User: What part of the target's surface does this nanobody cover? The target is a PQQ-binding-like beta-propeller repeat protein from Nonomuraea wenchangensis, possibly just one domain of it.

Target: MDVATGKSRWRSPVEALSSPLTVAGGTVYLGGYSGRLDALDAATGRPRRSFHDRDEAILQQVVAGGMIYLRNRSDYWLYAIDAAGGNLQWRLRTSFLPRSLVVSEGMVYMITRGKVVAVTA

Starting nanobody: QVQLVESGGGLVQAGGSLRLSCGASGTTDPVEEMGWYRQASGKQRELVASITRGFITEYADSVKGRFTISRDNAKNTVYLQMNSLKPEDTAVYYCKAFVKRGLLWYPYWGQGTQVTVSS

Predicted structure:
């Protein structure tokens, strides 16, 4: 939707989403209950890429510095995916269920049970 | 440099068997997980089976009961015993491993081995 006019620019059908929308670098990222992360062109709504590794609902994705950081409902992993190629770069075992991710200045901050954990990206 | 070398692919008749092997070399870091993915012509790469260093396994539904994954931790080698093969099992089979360095698990891929099942 155009914020200056309120007019629809494009519409794309989406399945049920399990994560908040994320927009970065001209791309809209959609995390689904199936565990699939879809990337759409922000200007046209056309599909660009998808990432799907596990059948766990995606709870959050954060995009920064050309990377996608992803957590899902119950597999106890933080994923780092190259945004351009869609290839997994690494994953981190989190012995806990992360409740939130924030990325700032080359760091990934995770809220855990009773503490904040920071990982250099 | 971490290298994964697959072997054991080939041509086999439907109902036959093959055993794939994949050895990981070039690291002293733990190889925490190893597995097999396959890609049929014109299709996306899919998980076939995976196994952790603690021998916890995962299988695709399409291969359960027919394929068995195992590993030798001393050799950093993973095996896939493929029985009751079907033409739809025809694909390039890729070995994948996660090597843990510090806290991060890094993925590595083999170059693939062709499995062809004729009817």
């Amino acid at each position: 939707m155009d914020v200056a006019t309120g007019k629809s620019r494009w519409r794309s059908p989406v399945e049920a989403l399990s994560s908040p929308l994320t927009v970065a670098g001209g791309t809209v990222y959609l995390g689904g209950y199936s565990g699939r992360l879809d990337a759409l062109d922000a200007a046209t709504g056309r599909p660009r890429r998808s990432f799907h590794d596990r059948d766990e609902a995606i709870l959050q994705q954060v995009v920064a510095g050309g990377m996608i950081y992803l957590r899902n409902r119950s597999d106890y992993w933080l994923y780092a995916i190259d945004a351009a190629g869609g290839n997994l770069q690494w994953r981190l075992r989190t012995s806990f269920l992360p409740r939130s991710l924030v990325v700032s200045e080359g760091m990934v901050y995770m809220i855990t049970r009773g503490k904040v954990v920071a990982v250099t990206a | 440099q971490v290298q994964l070398v697959e072997s054991g692919g080939g041509l086999v008749q439907a109902g036959g068997s093959l055993r794939l092997s994949c050895g990981a070399s070039g690291t002293t870091d733990p190889v925490e997980e190893m597995g097999w993915y396959r890609q049929a012509s014109g299709k996306q790469r899919e998980l076939v089976a995976s196994i952790t260093r603690g021998f916890i396994t995962e299988y695709a539904d399409s291969v359960k009961g027919r394929f068995t994954i195992s590993r030798d931790n001393a050799k950093n080698t993973v095996y896939l015993q493929m029985n009751s093969l079907k033409p739809e099992d025809t694909a390039v089979y890729y070995c994948k491993a996660f090597v843990k360095r510090g806290l991060l698990w890094y993925p590595y891929w083999g170059q693939g081995t062709q499995v062809t099942v004729s009817s």

Model: It covers a largely beta-strand patch: the target's Trp77 and the stretch from Leu88 to Leu92, where hydrophobic side chains surround the positive Arg91. The nanobody engages it mainly through CDR3, with a salt bridge from Glu33 in CDR1. All structures and binding effects here are computed, not measured. Numbering runs sequentially along each chain, without an antibody scheme.

User: Each trial mutates the template, meaning the best nanobody so far. Would Y106D, in CDR3, bind less well than the starting template?

Model: Yes, it is predicted to bind far less well. Tyr106 rests against the target's Trp90, while the aspartate variant has no reliable pose. A short, charged side chain is probably a poor substitute for a ring beside an indole.

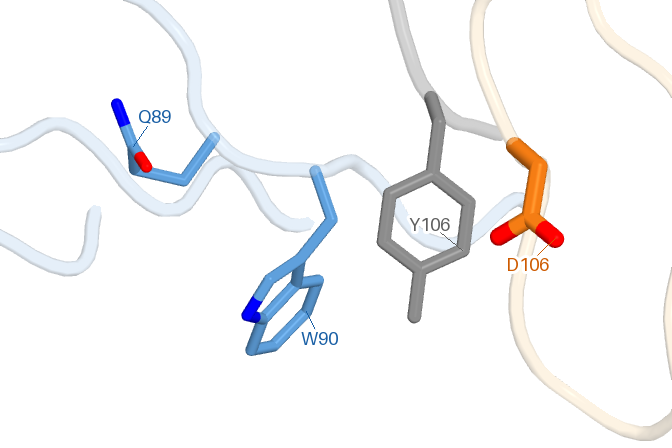
Y106D near the target's Gln89 and Trp90, with the old side chain gray, the new one orange and target residues blue. Here and below, any dashes link polar atoms that lie close in one sampled model; the text follows the consensus of the predictions, so the two can differ.

User: With Y106L, does the binder become less sticky?

Model: Yes, predicted binding is weaker, and again the binder cannot be placed with confidence. Leucine loses less than aspartate, suggesting that hydrophobicity helps beside the target's Trp90 but tyrosine's broad ring suits it better.

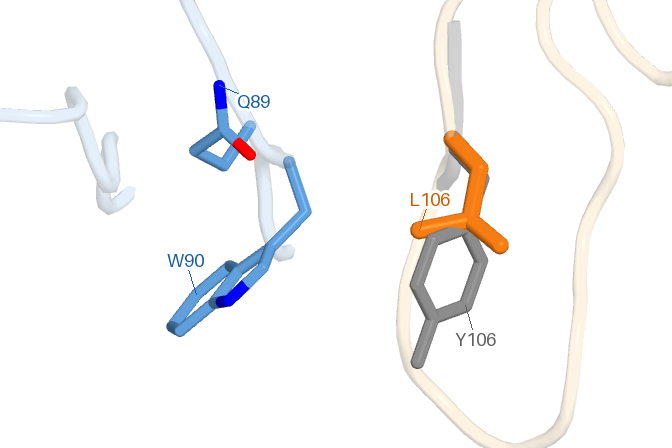
Y106L beside the target's Gln89 and Trp90.

User: Does L104V, also in CDR3, show enhanced affinity?

Model: No, predicted affinity is greatly diminished. Leu104 touches the target's Trp90 and Leu92, whereas the valine variant yields no dependable pose. Valine is shorter and branches next to the backbone, so it may lack the reach.

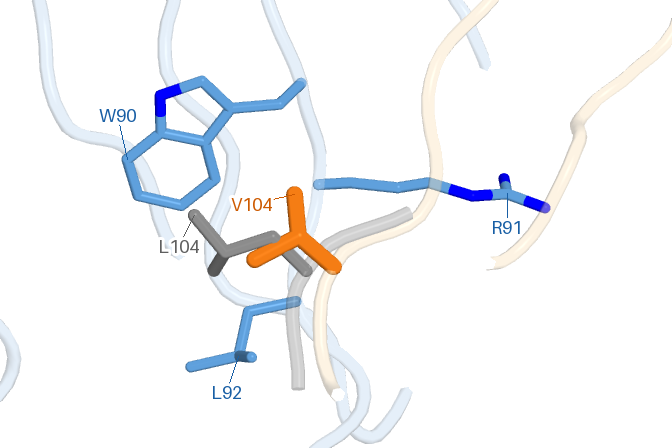
L104V with the target's Trp90, Arg91 and Leu92.

User: How would you classify the effect of P107V on binding?

Model: Sharply decreased, by prediction. Pro107 in CDR3 lies against the target's Leu88 and Gln89, and with valine the pose is uncertain. Proline's ring may both fit this spot and hold the loop in shape.

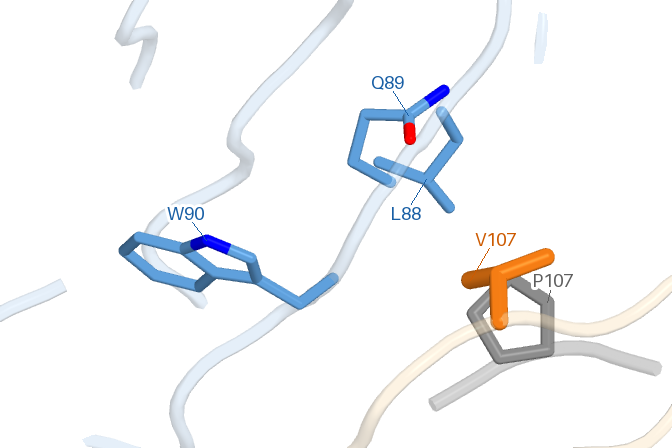
P107V near the target's Leu88, Gln89 and Trp90.

User: Does combining E33Q with L103V, in CDR3, improve, impair or maintain binding?

Model: It likely impairs it severely, and no trustworthy pose emerges. Glutamine lacks the charge for Glu33's salt bridge to the target's Arg91, while Leu103 only grazes Arg91 and Leu92. The lost charge is a plausible cause, but the two mutations are not separated.

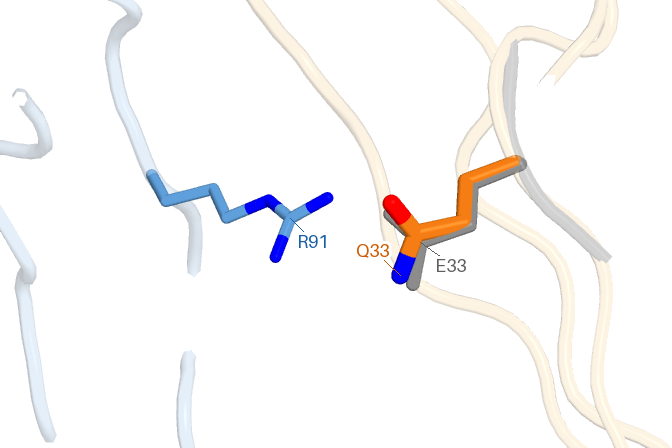
E33Q by the target's Arg91, with the variant laid onto the earlier design's pose.

User: Would L104K outcompete the template for the target?

Model: Yes, it is predicted to, and it becomes the template. Lys104 gives up leucine's contact with the target's Leu92 but stays against Trp90 and hydrogen-bonds to the backbone of Thr120. The binder's Leu103 now settles against Leu92. Lysine seems to offer a long hydrocarbon stem for the indole and a polar tip that reaches beyond it.

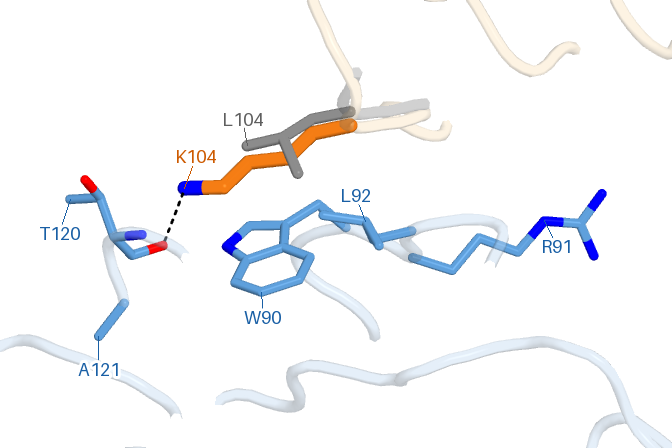
L104K among the target's Trp90, Arg91, Leu92, Thr120 and Ala121.

User: Would W105V, the next position along, bind less well than this template?

Model: Yes, less well in the prediction. Trp105 lies against the target's Trp77 and Arg91 and forms a main-chain hydrogen bond with Arg91. Valine keeps that bond and the Trp77 contact but no longer rests on the arginine, which may explain the loss.

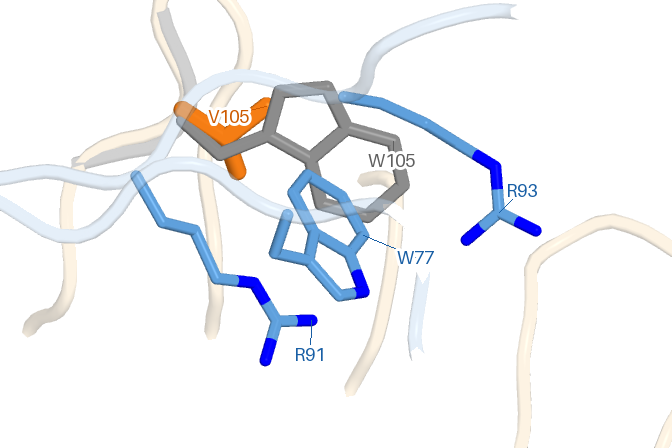
W105V with the target's Trp77, Arg91 and Arg93.

User: With F98I and L103T together in CDR3, does the binder become less sticky?

Model: Yes, it is modelled as much less sticky. Phe98 covers the target's Leu88 and Arg91, while isoleucine only brushes Arg91. Thr103 trades leucine's firm contact with Leu92 for glancing ones along Arg91 to Arg93. A salt bridge from the binder's Glu58 to the target's Arg54 also disappears. Either mutation could be responsible.

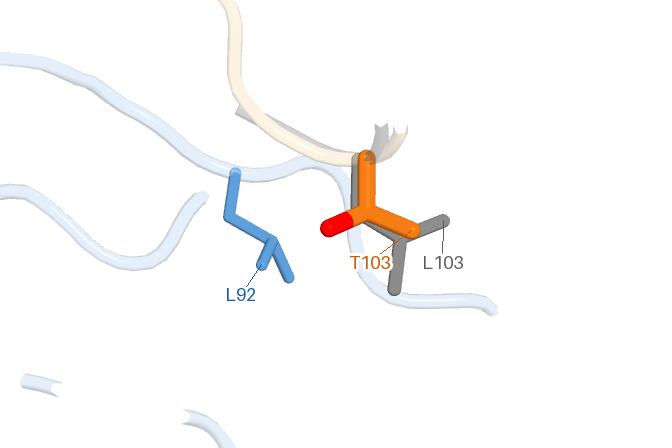
L103T next to the target's Leu92.

User: Does P107G show enhanced affinity?

Model: No, computed affinity falls steeply and no convincing pose remains. Glycine has no side chain to set against the target's Leu88 and Gln89, and it frees the backbone. Together with the valine result, this suggests that proline's particular shape or rigidity matters.

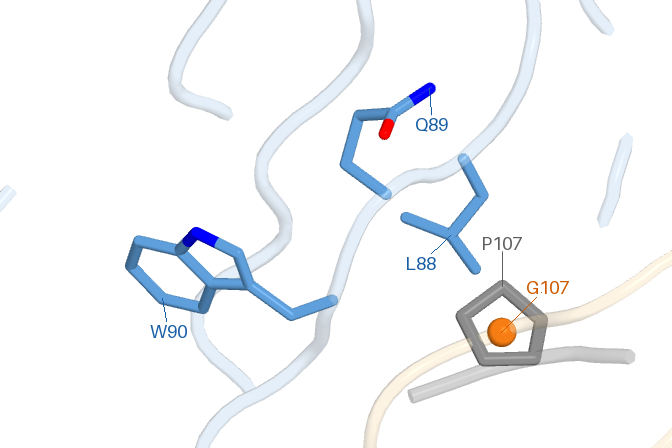
P107G near the target's Leu88, Gln89 and Trp90.

User: How would you classify K96R, at the base of CDR3, combined with L103D?

Model: Predicted binding is increased, so both mutations enter the template. Arg96 keeps lysine's salt bridge to the target's Asp53, though it sits near the like-charged Arg91. Asp103 touches the target's Leu92 as leucine does, and the binder's Tyr37 gains a hydrogen bond to Asp53. That bond may help, but neither mutation can be credited alone.

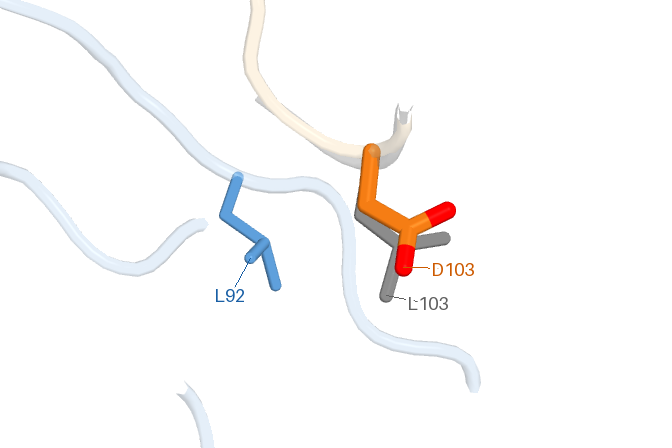
L103D next to the target's Leu92.

User: Does W105F with Y106T improve, impair or maintain binding?

Model: It likely impairs it. Phe105 retains the target's Trp77 and the main-chain bond to Arg91, but its side chain contacts Arg93 in place of Arg91. Thr106 only skims the target's Gln89 and Trp90. The binder's Asp103 gains a main-chain bond to Arg93, and its Lys104 reaches Leu92, apparently without compensating. The result fits earlier losses at both positions.

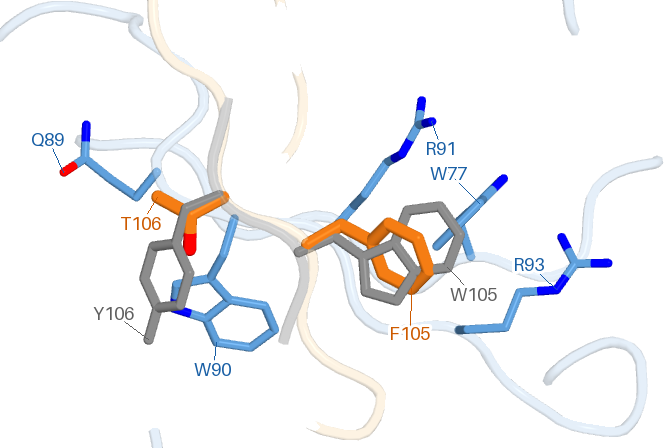
W105F and Y106T with the target's Trp77, Gln89, Trp90, Arg91 and Arg93.

User: Would D103P outcompete the template?

Model: Plausibly not; the prediction has them evenly matched, so Asp103 stays. Both side chains touch the target's Leu92, suggesting that this contact does not need a charge.

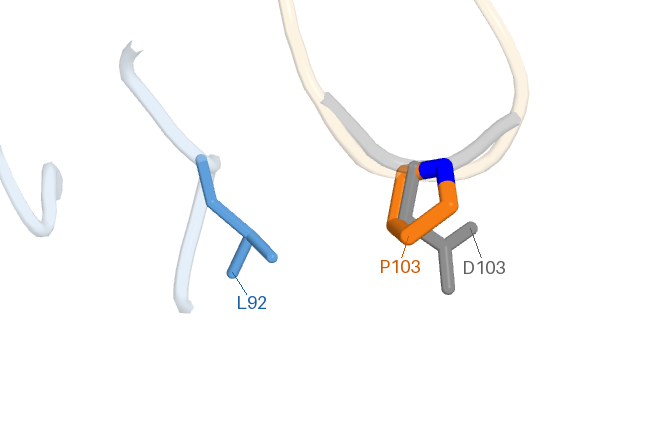
D103P against the target's Leu92.

User: Would F98I on its own bind less well?

Model: Yes, it is expected to bind far less well. Where phenylalanine spans the target's Leu88 and Arg91, isoleucine makes no lasting contact, and the bond from the binder's Tyr37 to the target's Asp53 is lost. A flat ring probably suits the arginine's face better. This mutation could therefore account for the earlier loss alongside L103T.

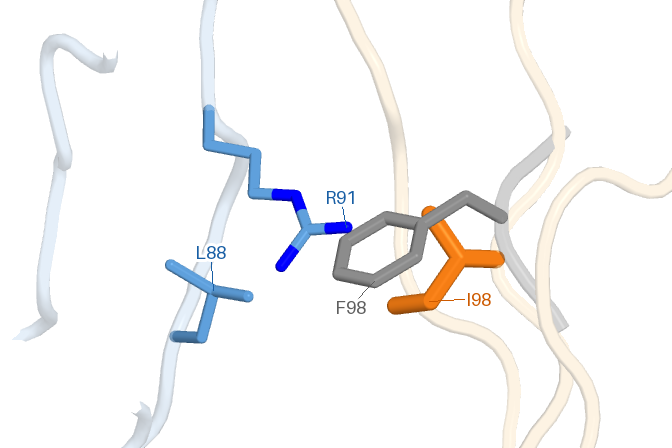
F98I with the target's Leu88 and Arg91.

User: With W105E, does the binder become less sticky?

Model: No, it is predicted to become stickier, and this variant is the new template. Glu105 preserves tryptophan's contacts with the target's Trp77 and Arg91, including the main-chain bond, and adds a salt bridge to Arg91. The binder's Arg96 is no longer close to that arginine, although its Tyr37 loses the bond to the target's Asp53. Engaging Arg91 by both contact and charge seems to matter more than aromatic bulk here.

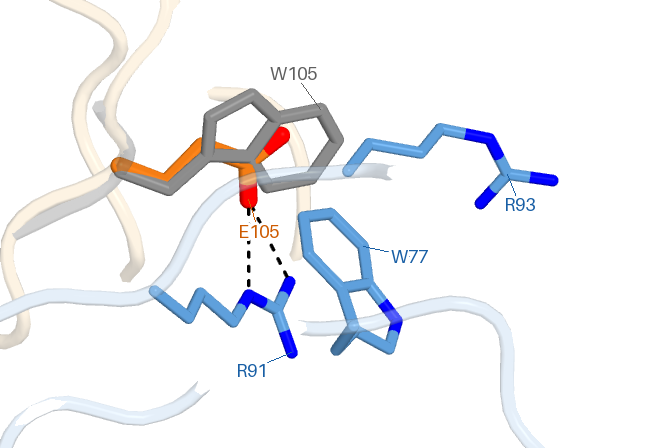
W105E with the target's Trp77, Arg91 and Arg93.

User: Does E58D, in CDR2, together with K104R show enhanced affinity?

Model: No, predicted affinity is comparable, so the template stands. Asp58 keeps the salt bridge to the target's Arg54. Arg104 retains lysine's contacts with the target's Trp90 and Thr120 backbone, adding Leu92 and another hydrogen bond to Thr120. The binder's Tyr37 bonds to the target's Asp53 again. The contacts do not explain why these additions bring no gain.

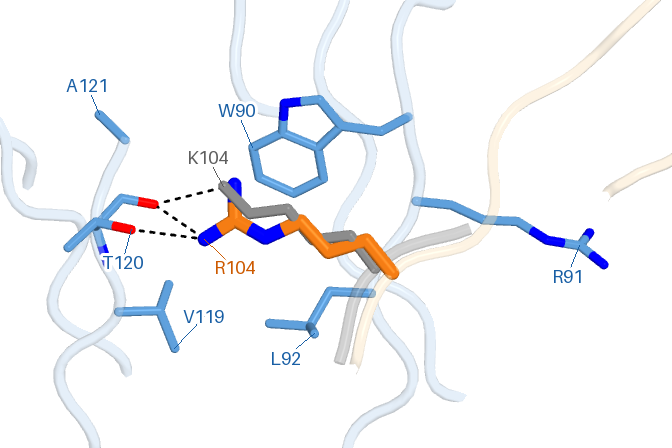
K104R among the target's Trp90, Arg91, Leu92, Val119, Thr120 and Ala121.

User: How would you classify D103L with E105I?

Model: Predicted binding is greatly decreased. Leu103 touches the target's Leu92 just as aspartate does. Ile105 keeps the contacts with the target's Trp77 and Arg91 and the main-chain bond, but cannot form the salt bridge. That is the likeliest cause, though removing the other acid may contribute.

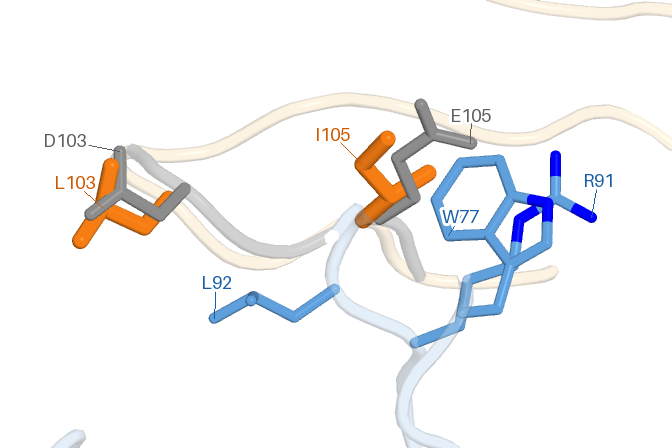
E105I and D103L with the target's Trp77, Arg91 and Leu92.

User: Which design is best overall?

Model: The one carrying K96R, L103D, L104K and W105E. It is predicted to bind far better than the starting nanobody, with moderate confidence in the modelled interface.

Final nanobody: QVQLVESGGGLVQAGGSLRLSCGASGTTDPVEEMGWYRQASGKQRELVASITRGFITEYADSVKGRFTISRDNAKNTVYLQMNSLKPEDTAVYYCRAFVKRGDKEYPYWGQGTQVTVSS

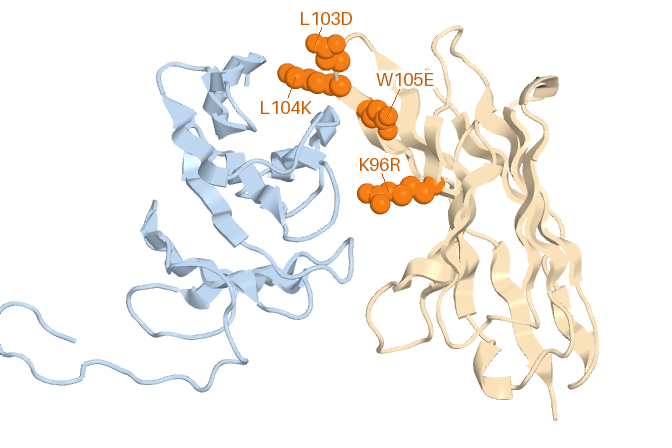
The final complex, with the target pale blue, the binder pale orange and side chains that differ from the start as orange spheres.

User: What does this target want from a binder?

Model: The predictions favor surrounding the target's Arg91 with acids at binder positions 33 and 105 and an aromatic ring at 98, plus a main-chain bond from 105. Along the same stretch, they favor binder Pro107 against the target's Leu88 and Gln89, and binder Tyr106 against Trp90. Position 104 suits a long, basic side chain that lies along the target's Trp90 and reaches the backbone of Thr120.

The favored design also pairs a basic residue at 96 with the target's Asp53 and an acid at 58 with its Arg54, though neither pairing is tested alone. Position 103, against the target's Leu92, accepts aspartate or proline about equally.

The predictions argue against losing the rings at 98, 106 or 107, placing valine at 104 or 105, and removing the acids that face the target's Arg91, although that last warning rests partly on paired mutations.